Researcher: The target is a DUF2716 domain-containing protein from Micromonosporaceae, possibly just one domain of it. Its sequence is: MTTGYSELRADHDAIWGRFYADFGFRPHTKRFPGITEPAPSVTWSFAALDDDPGYSRLDRFTDILHAALTTLAGDGSVLFLDWQHTGYRVWPGRAGFDFDRPGWLPSPFPDGDYSIYLAEDFRYGTFGHPWEASLCVFGAELLQLIEADLDEVLGPPIRRRAH

The starting design is a 68-residue minibinder: MEKIKISQKETYDMNYDKYVEFLKKIGLEELAEELIEKVNQNADFDREMISKRIFFALVRKFGYLKLD

The two are predicted to dock like this:
Amino acid sequence: MTTGYSELRADHDAIWGRFYADFGFRPHTKRFPGITEPAPSVTWSFAALDDDPGYSRLDRFTDILHAALTTLAGDGSVLFLDWQHTGYRVWPGRAGFDFDRPGWLPSPFPDGDYSIYLAEDFRYGTFGHPWEASLCVFGAELLQLIEADLDEVLGPPIRRRAH
Amino acid sequence: MEKIKISQKETYDMNYDKYVEFLKKIGLEELAEELIEKVNQNADFDREMISKRIFFALVRKFGYLKLD
């Protein structure tokens, strides 16, 4: 058993209920953004990854997010929400946690489904929309760490909520 | 030019067995084997969650995914 994550189990319904309530989550394949994007937030398109020779931008994006979540969480956890399935606590700073090893989970990239990372107190996080191919980053402390890097990797944002 | 393009919309709701079957059916046997291998390497996760995410990551990586 890895020590890098655990299922929410008893907390599952309360955490999802809060996410629906706080973010107005409305899943839809053609209507975006699918949440009331918090203030502050910035949303980028993943369109730049369509022409990513050698996948260097995807690797850079993954590293940026992993490092930021590790910095903010420290020895603590964040939440990963997998819509219509289970949710997880994830410890980004623990030995053995790796978006690439044991492989692809939990990826911040919305591969085939929403990718939702949340601080335990919901003050910061990411919302990846698989059909818009976008990432909403919210919370001032997370944005401060990664906004400039995401502008470089993903190009200019498609939406912004200042306050 | 003939290109394999896989509809995200049409494949979104498959389960693990269906993703493997689908890849084999359209001639992507080596990719089906990679999906099986990576799911086994990540057996601690919910299999339905991990198989969906690995499937879409693989087909995107190789340029087969149509975002629709």
């Amino acid at each position: 058993m890895t020590t890098g994550y655990s299922e929410l189990r008893a907390d599952h319904d309360a955490i999802w209920g809060r996410f629906y309530a706080d973010f107005g989550f409305r899943p839809h394949t053609k209507r975006f953004p699918g949440i009331t994007e918090p203030a502050p937030s910035v949303t980028w398109s993943f369109a730049a990854l369509d022409d990513d020779p050698g996948y260097s931008r995807l690797d850079r994006f993954t590293d940026i997010l992993h490092a930021a979540l590790t910095t903010l969480a420290g020895d603590g956890s964040v939440l990963f929400l997998d819509w219509q399935h289970t949710g997880y606590r994830v410890w980004p700073g623990r030995a053995g946690f790796d978006f690439d090893r044991p492989g692809w989970l939990p990826s911040p990239f919305p591969d085939g489904d929403y990718s939702i990372y949340l601080a335990e107190d919901f003050r910061y996080g990411t919302f990846g929309h698989p059909w818009e191919a976008s990432l909403c980053v919210f919370g001032a402390e997370l944005l401060q760490l990664i906004e400039a890097d995401l502008d470089e990797v993903l190009g200019p944002p498609i939406r912004r909520r200042a306050h | 030019m003939e290109k394999i393009k896989i509809s995200q919309k049409e494949t979104y709701d498959m389960n693990y067995d269906k993703y493997v079957e689908f890849l084999k059916k359209i001639g992507l046997e080596e990719l089906a084997e990679e999906l099986i291998e990576k799911v086994n390497q990540n057996a601690d996760f919910d299999r339905e969650m991990i198989s969906k995410r690995i499937f879409f990551a693989l087909v995107r990586k190789f340029g087969y995914l149509k975002l629709d």

What is the site like?

Modeller: It is mostly loops, with some strand, and mixes aromatic rings and prolines with acidic side chains. Every structure and outcome here comes from computer prediction, with nothing measured in a lab. The starting design has no reliable placement on the target, so its contacts are unknown.

Researcher: Taking each variant against the best design so far, what happens with Arg53 to Lys, Ala57 to Ser and Lys61 to Arg, all in the binder's fourth helix?

Modeller: That variant comes out behind in the prediction. It has no reliable placement either, so contacts cannot explain the difference.

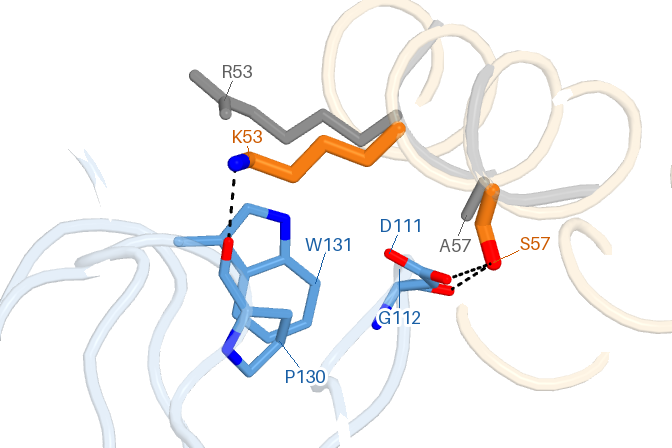
Arg53 to Lys and Ala57 to Ser, overlaid near target Asp111 and Trp131, with old side chains gray, new ones orange and target residues blue. In every panel, a dashed line is a polar contact in that particular model; some don't hold up in repeat predictions, and the text doesn't count them.

Researcher: What about Gln8 to Ile in the first helix, with Glu48 to Val and Phe62 to Leu in the fourth?

Modeller: Predicted binding is reduced. The binder's position remains uncertain, and the three mutations' effects cannot be separated.

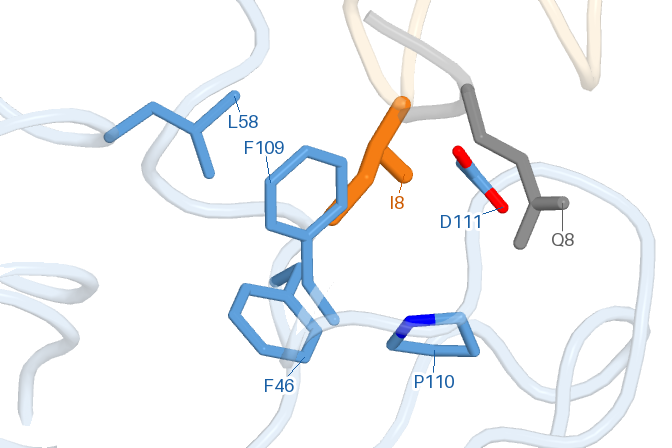
Gln8 to Ile, overlaid near target Leu58 and Phe109.

Researcher: And Lys52 to Thr alone, in the fourth helix?

Modeller: It gives a predicted loss. Threonine removes a positive charge and generally suits helices less well, though no dependable contacts support either explanation.

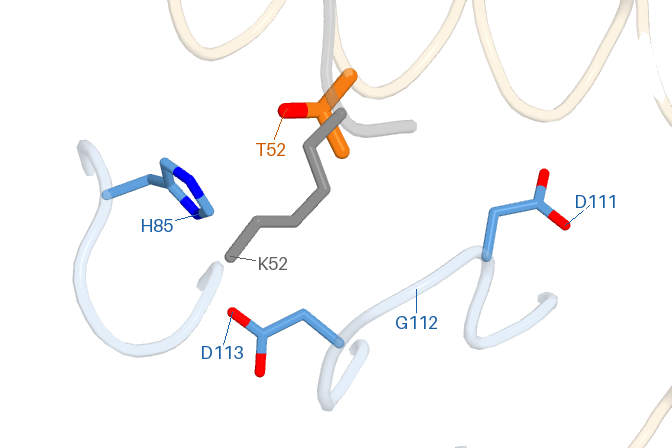
Lys52 to Thr, with target His85 and Asp113.

Researcher: How does Arg60 to Gln fare, further along that helix?

Modeller: It comes out behind in the prediction, again without a clear placement. The lost charge may matter at an acidic site. The starting design remains the best so far.

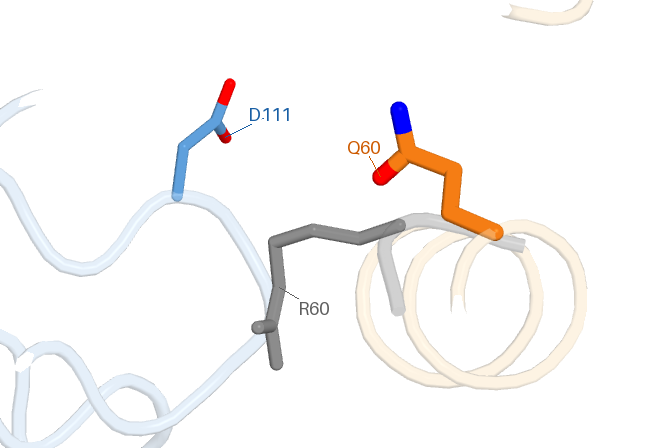
Arg60 to Gln, overlaid near target Asp111.

Researcher: What does Asp44 to Gly do, in the loop before that helix?

Modeller: Predicted binding is improved, and the mutation is carried forward. The binder now takes a defined position, with Gly44 just grazing target Tyr5. So small a contact explains little. Glycine may let the loop bend more favorably, or removing a negative charge may ease the approach to the target.

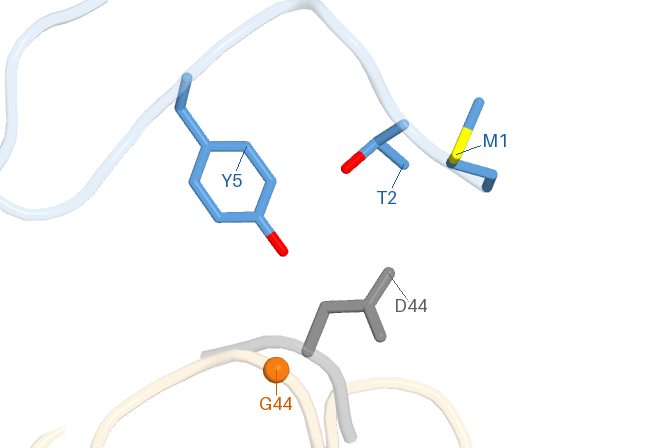
Asp44 to Gly, with target Met1, Thr2 and Tyr5.

Researcher: Binder Ile54, in the fourth helix, has no consistent contact with the target. What about Ile54 to Asn?

Modeller: That is a large predicted loss, and the placement becomes uncertain. Isoleucine may support the binder's own fold, a job for which polar asparagine is poorly suited.

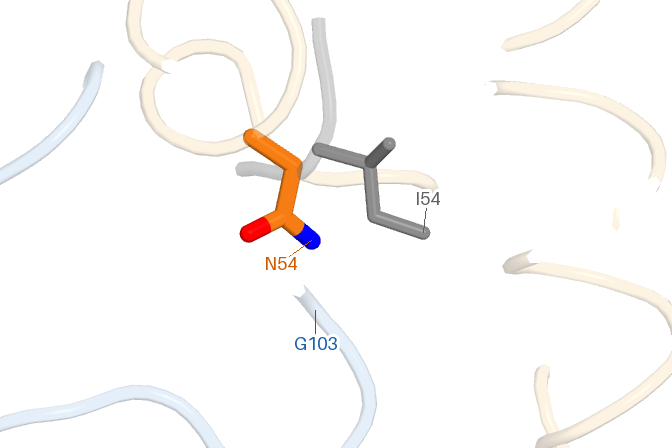
Ile54 to Asn, overlaid near target Gly103.

Researcher: Binder Lys52 now forms a salt bridge with target Asp113. What follows from Lys52 to Gln?

Modeller: Predicted binding is reduced, with no dependable arrangement of the complex. Neutral glutamine cannot form a salt bridge. Threonine also falls behind here, which suggests that the positive charge is useful.

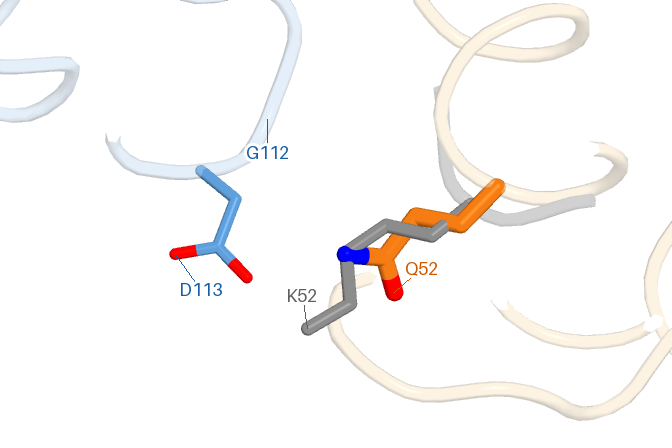
Lys52 to Gln, with target Gly112 and Asp113.

Researcher: In the same helix, Met49 rests against target Asp82, His85, Tyr88 and Pro106. How does Met49 to His compare?

Modeller: It comes out behind in the prediction. Histidine hydrogen-bonds to target Asp82 and His85 and lies against His85 and Asp113, but gives up Tyr88 and Pro106. Binder Phe45 also loses its contact with target Leu105. The new polar bonds apparently do not repay the loss of methionine's flexible, nonpolar packing.

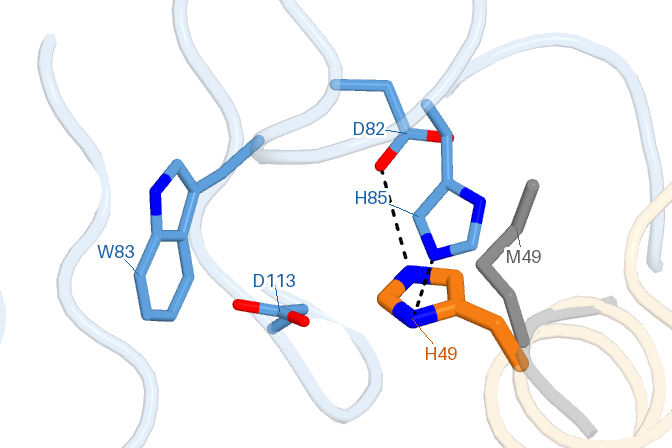
Met49 to His, overlaid near target Asp82, His85 and Asp113.

Researcher: Consider Gln8 to Phe, Asp46 to Glu and Arg53 to Lys together. What do the old residues touch, and what is the result?

Modeller: Gln8 brushes target Pro130 and Trp131, and the loop residue Asp46 has a backbone hydrogen bond to target Tyr88. Arg53 forms a salt bridge with target Asp82 and hydrogen-bonds to the backbone of target Tyr114. The variant comes out far behind in the prediction and cannot be placed reliably. No single mutation can be blamed.

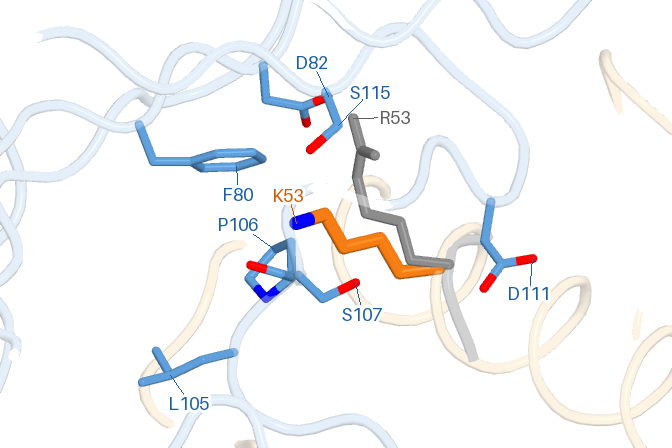
Arg53 to Lys, overlaid near target Asp82, Pro106 and Ser115.

Researcher: Phe45, in the binder's loop, nestles against target Tyr5, Tyr88 and Leu105. What about Phe45 to Asp?

Modeller: Predicted binding is greatly reduced, and no clear interface remains. A short, charged side chain probably cannot cover this hydrophobic patch as the ring does, and burying it would mean stripping away tightly held water.

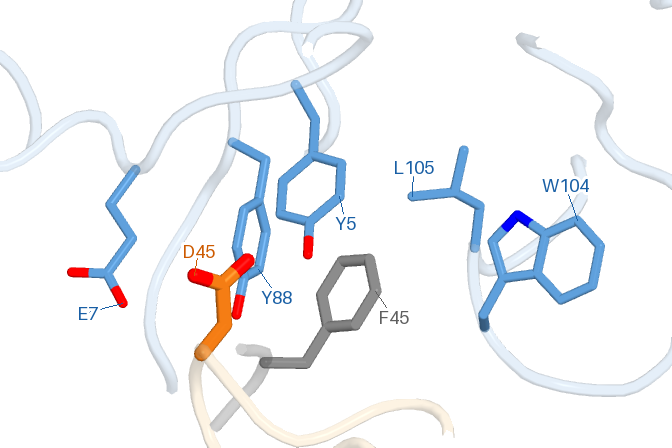
Phe45 to Asp, overlaid near target Tyr5, Tyr88 and Leu105.

Researcher: Leu67, in the binder's tail, has no regular partner on the target. What does Leu67 to Arg do?

Modeller: It brings a predicted gain and joins Gly44 in the best design so far. Arg67 lies against target Ala133. Its greater length probably extends the interface, and its charged tip may tolerate an exposed edge better than leucine does.

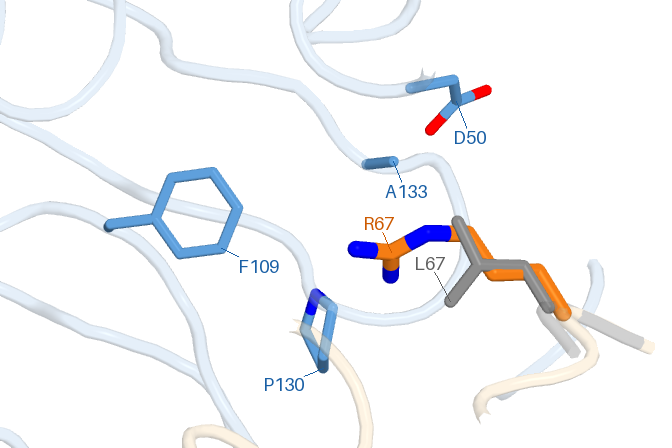
Leu67 to Arg, with target Pro130 and Ala133.

Researcher: What about Arg53 to Lys by itself? Here the arginine pairs with target Asp82, touches Pro106 and Asp113, and hydrogen-bonds to the Tyr114 backbone.

Modeller: The result is a large predicted loss, with no trustworthy placement. Both residues are positive, so charge alone seems insufficient. In this particular sequence, arginine's broad tip may hold several partners in a way that lysine does not reproduce.

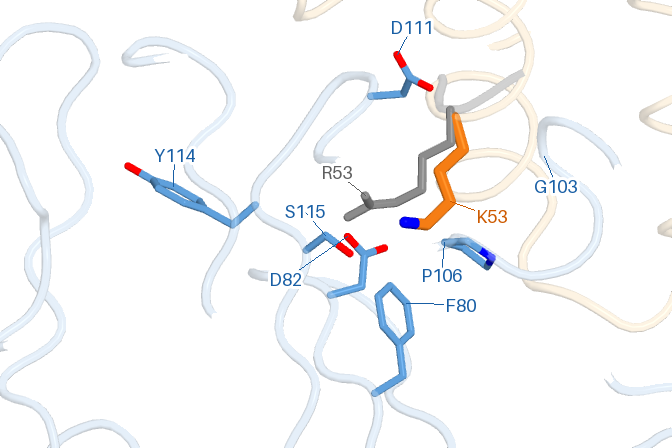
Arg53 to Lys, overlaid near target Asp82, Pro106 and Tyr114.

Researcher: How about Phe45 to Tyr, together with Phe56 to His and Arg60 to Val in the fourth helix?

Modeller: Beforehand, Phe45 contacts target Tyr5, Tyr88, Trp104 and Leu105, and Phe56 covers target Asp111 and Gly112. Arg60 lies against target Phe109 and forms a salt bridge with Asp111. The variant comes out far behind in the prediction, its position unresolved. Valine cannot keep that bridge and both rings become more polar, so any of the three could contribute.

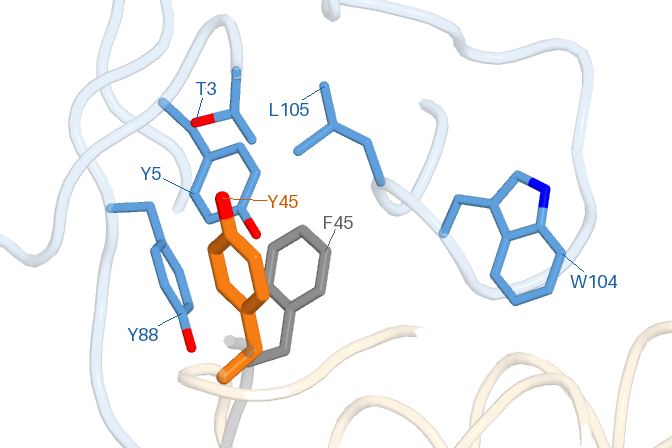
Phe45 to Tyr, overlaid near target Tyr5, Tyr88 and Trp104.

Researcher: Binder Phe62, in the fourth helix, only skims target Tyr55. What happens with Phe62 to Lys?

Modeller: It comes out ahead in the prediction and is kept. Lys62 makes no lasting target contact, so the contacts do not explain the gain. Lysine may simply suit a water-facing position better than a hydrophobic ring.

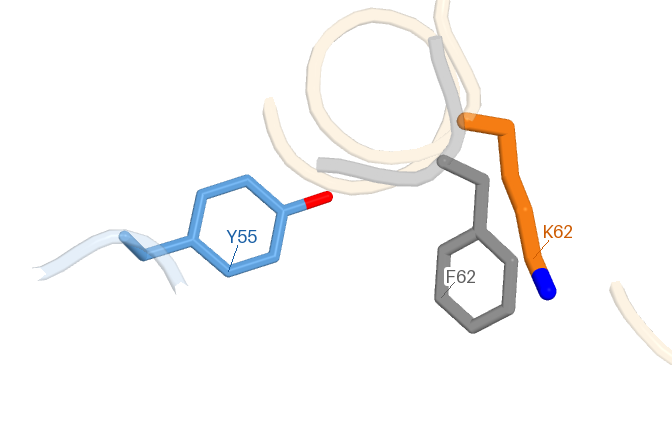
Phe62 to Lys, with target Tyr55.

Researcher: And Tyr12 to Trp, Asp46 to His and Ile50 to Leu?

Modeller: Tyr12, in the first helix, hydrogen-bonds to target Asp113 and sits against it and Trp131. Asp46 has its backbone bond to target Tyr88, while Ile50, in the fourth helix, has no stable target contact. Predicted binding is sharply reduced, leaving no defined interface. Losing the tyrosine hydroxyl is one plausible cause, but that mutation is not isolated.

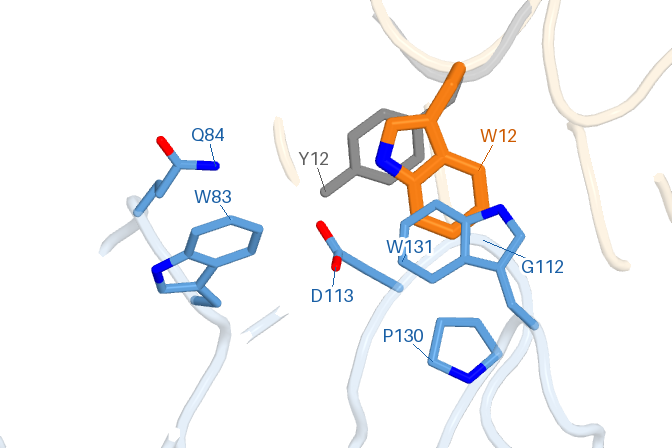
Tyr12 to Trp, overlaid near target Asp113 and Trp131.

Researcher: Take Lys38 to Ile in the third helix, with Leu58 to Phe and Arg60 to Glu in the fourth. Only Arg60 consistently touches the target, at Phe109 and Asp111. How does that fare?

Modeller: It gives a large predicted loss and an uncertain placement. Glutamate would be expected to repel target Asp111, although the other two mutations might also disturb the binder's fold.

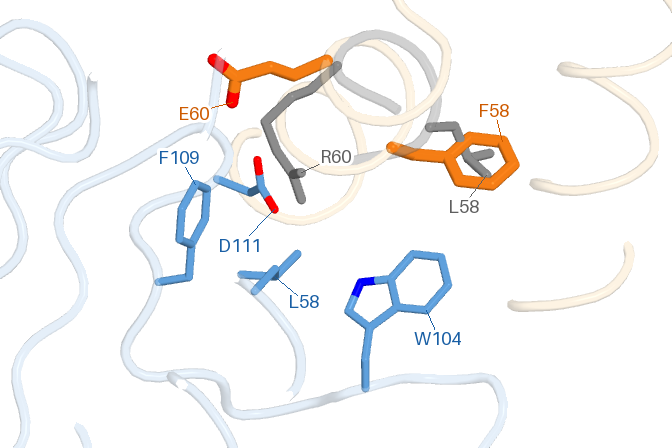
Arg60 to Glu and Leu58 to Phe, overlaid near target Phe109 and Asp111.

Researcher: What about Lys9 to Arg in the first helix, with Ile50 to Leu and Arg53 to Lys?

Modeller: Neither Lys9 nor Ile50 has a steady target partner. Arg53 bridges to target Asp82, touches Asp113 and bonds to the Tyr114 backbone. The variant comes out ahead in the prediction, and all three mutations are carried forward.

Lys53 rests on target Pro106 and hydrogen-bonds to Ser115 and the Phe109 backbone. Arg9 grazes target Trp131, and Leu50 has no regular contact. Binder Asp46 also gains packing and hydrogen bonds with target Thr86. Since Arg53 to Lys alone is a large predicted loss in an earlier design, its effect seems to depend on the surrounding sequence. Arg9, Leu50 or the already present Lys62 may allow the different fit.

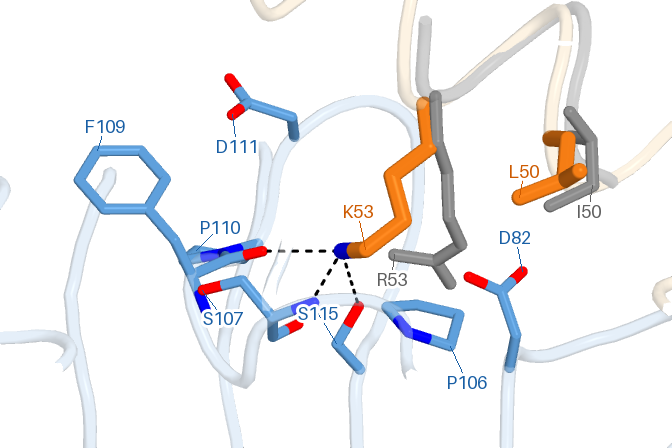
Arg53 to Lys and Ile50 to Leu, with target Pro106, Phe109 and Ser115.

Researcher: Binder Phe45 now touches target Tyr5, Tyr88, Trp104, Leu105 and Pro106. What does Phe45 to Asp do in this setting?

Modeller: Predicted binding is again greatly reduced, and the binder has no settled position. The same result in two backgrounds strengthens the inference that this patch needs a large nonpolar partner.

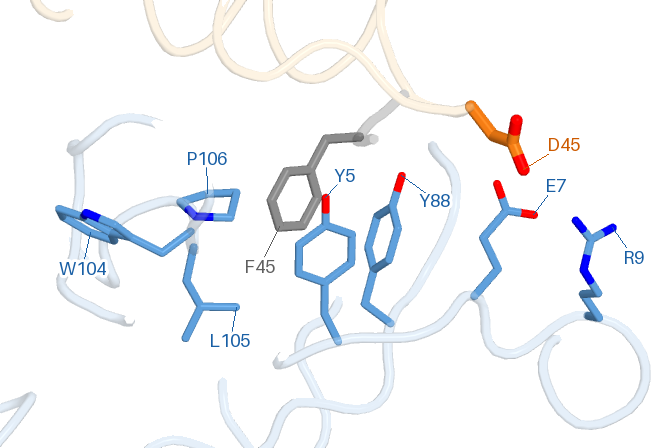
Phe45 to Asp, overlaid near target Tyr88, Trp104 and Pro106.

Researcher: And Lys53 to Glu, Arg60 to Trp and Arg67 to Glu?

Modeller: Lys53 starts out contacting target Pro106, Phe109 and Ser115, and Arg60 meets target Phe109 and Asp111. Arg67 touches target Ala133 and hydrogen-bonds to the Pro130 backbone. This variant comes out far behind in the prediction, with no reliable complex. Removing three positive charges and adding two negative ones probably suits the acidic site poorly, though each mutation's share is unknown.

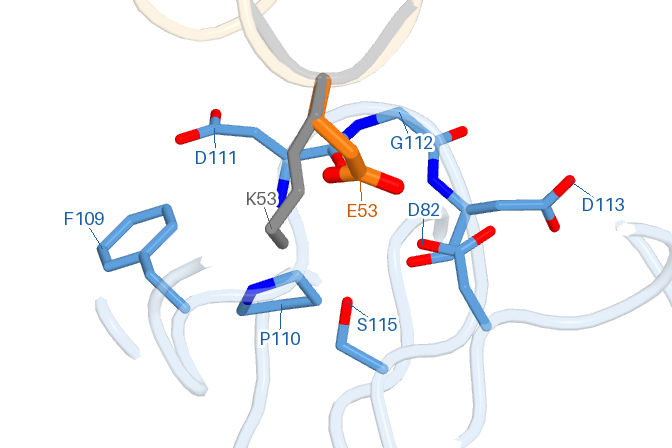
Lys53 to Glu, overlaid near target Asp82, Asp111 and Asp113.

Researcher: Which design is best overall?

Modeller: It carries Lys9 to Arg, Asp44 to Gly, Ile50 to Leu, Arg53 to Lys, Phe62 to Lys and Leu67 to Arg. It comes out far ahead of the start in the prediction, with a confidently modelled interface. Its sequence is: MEKIKISQRETYDMNYDKYVEFLKKIGLEELAEELIEKVNQNAGFDREMLSKKIFFALVRKKGYLKRD

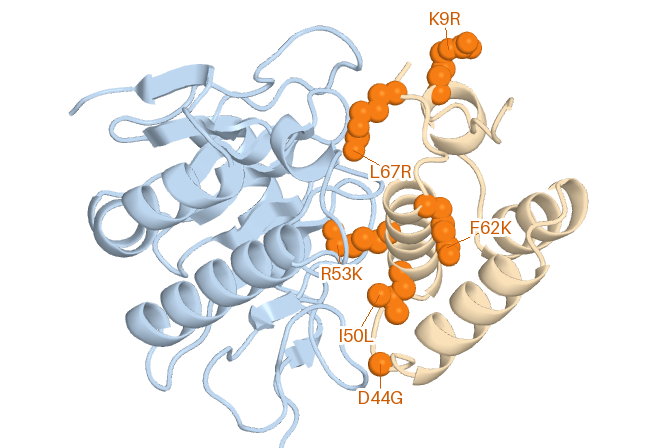
The whole final complex, with the target pale blue, the binder pale orange and side chains that differ from the start as orange spheres.

Researcher: What does this target want from a binder?

Modeller: The predictions favor hydrophobic anchors beside positive charges. Binder Phe45 covers the target patch around Tyr88 and Trp104, while flexible Met49 fits against target Phe80, His85 and Tyr88. Binder Lys52 and Arg60 pair with target Asp113 and Asp111, respectively. Position 53 suits a positive hydrogen-bond donor, with the choice of arginine or lysine depending on the rest of the sequence.

Around these, binder Tyr12 bonds to target Asp113, binder Asp46 to target Thr86, and binder Phe56 covers target Gly112, though no variant isolates their contributions. The predictions also favor glycine at binder position 44, lysine at 62 and arginine at 67. They disfavor aspartate at 45, histidine at 49, asparagine in place of the nonpolar Ile54, and giving up the positive charges that face the target's aspartates.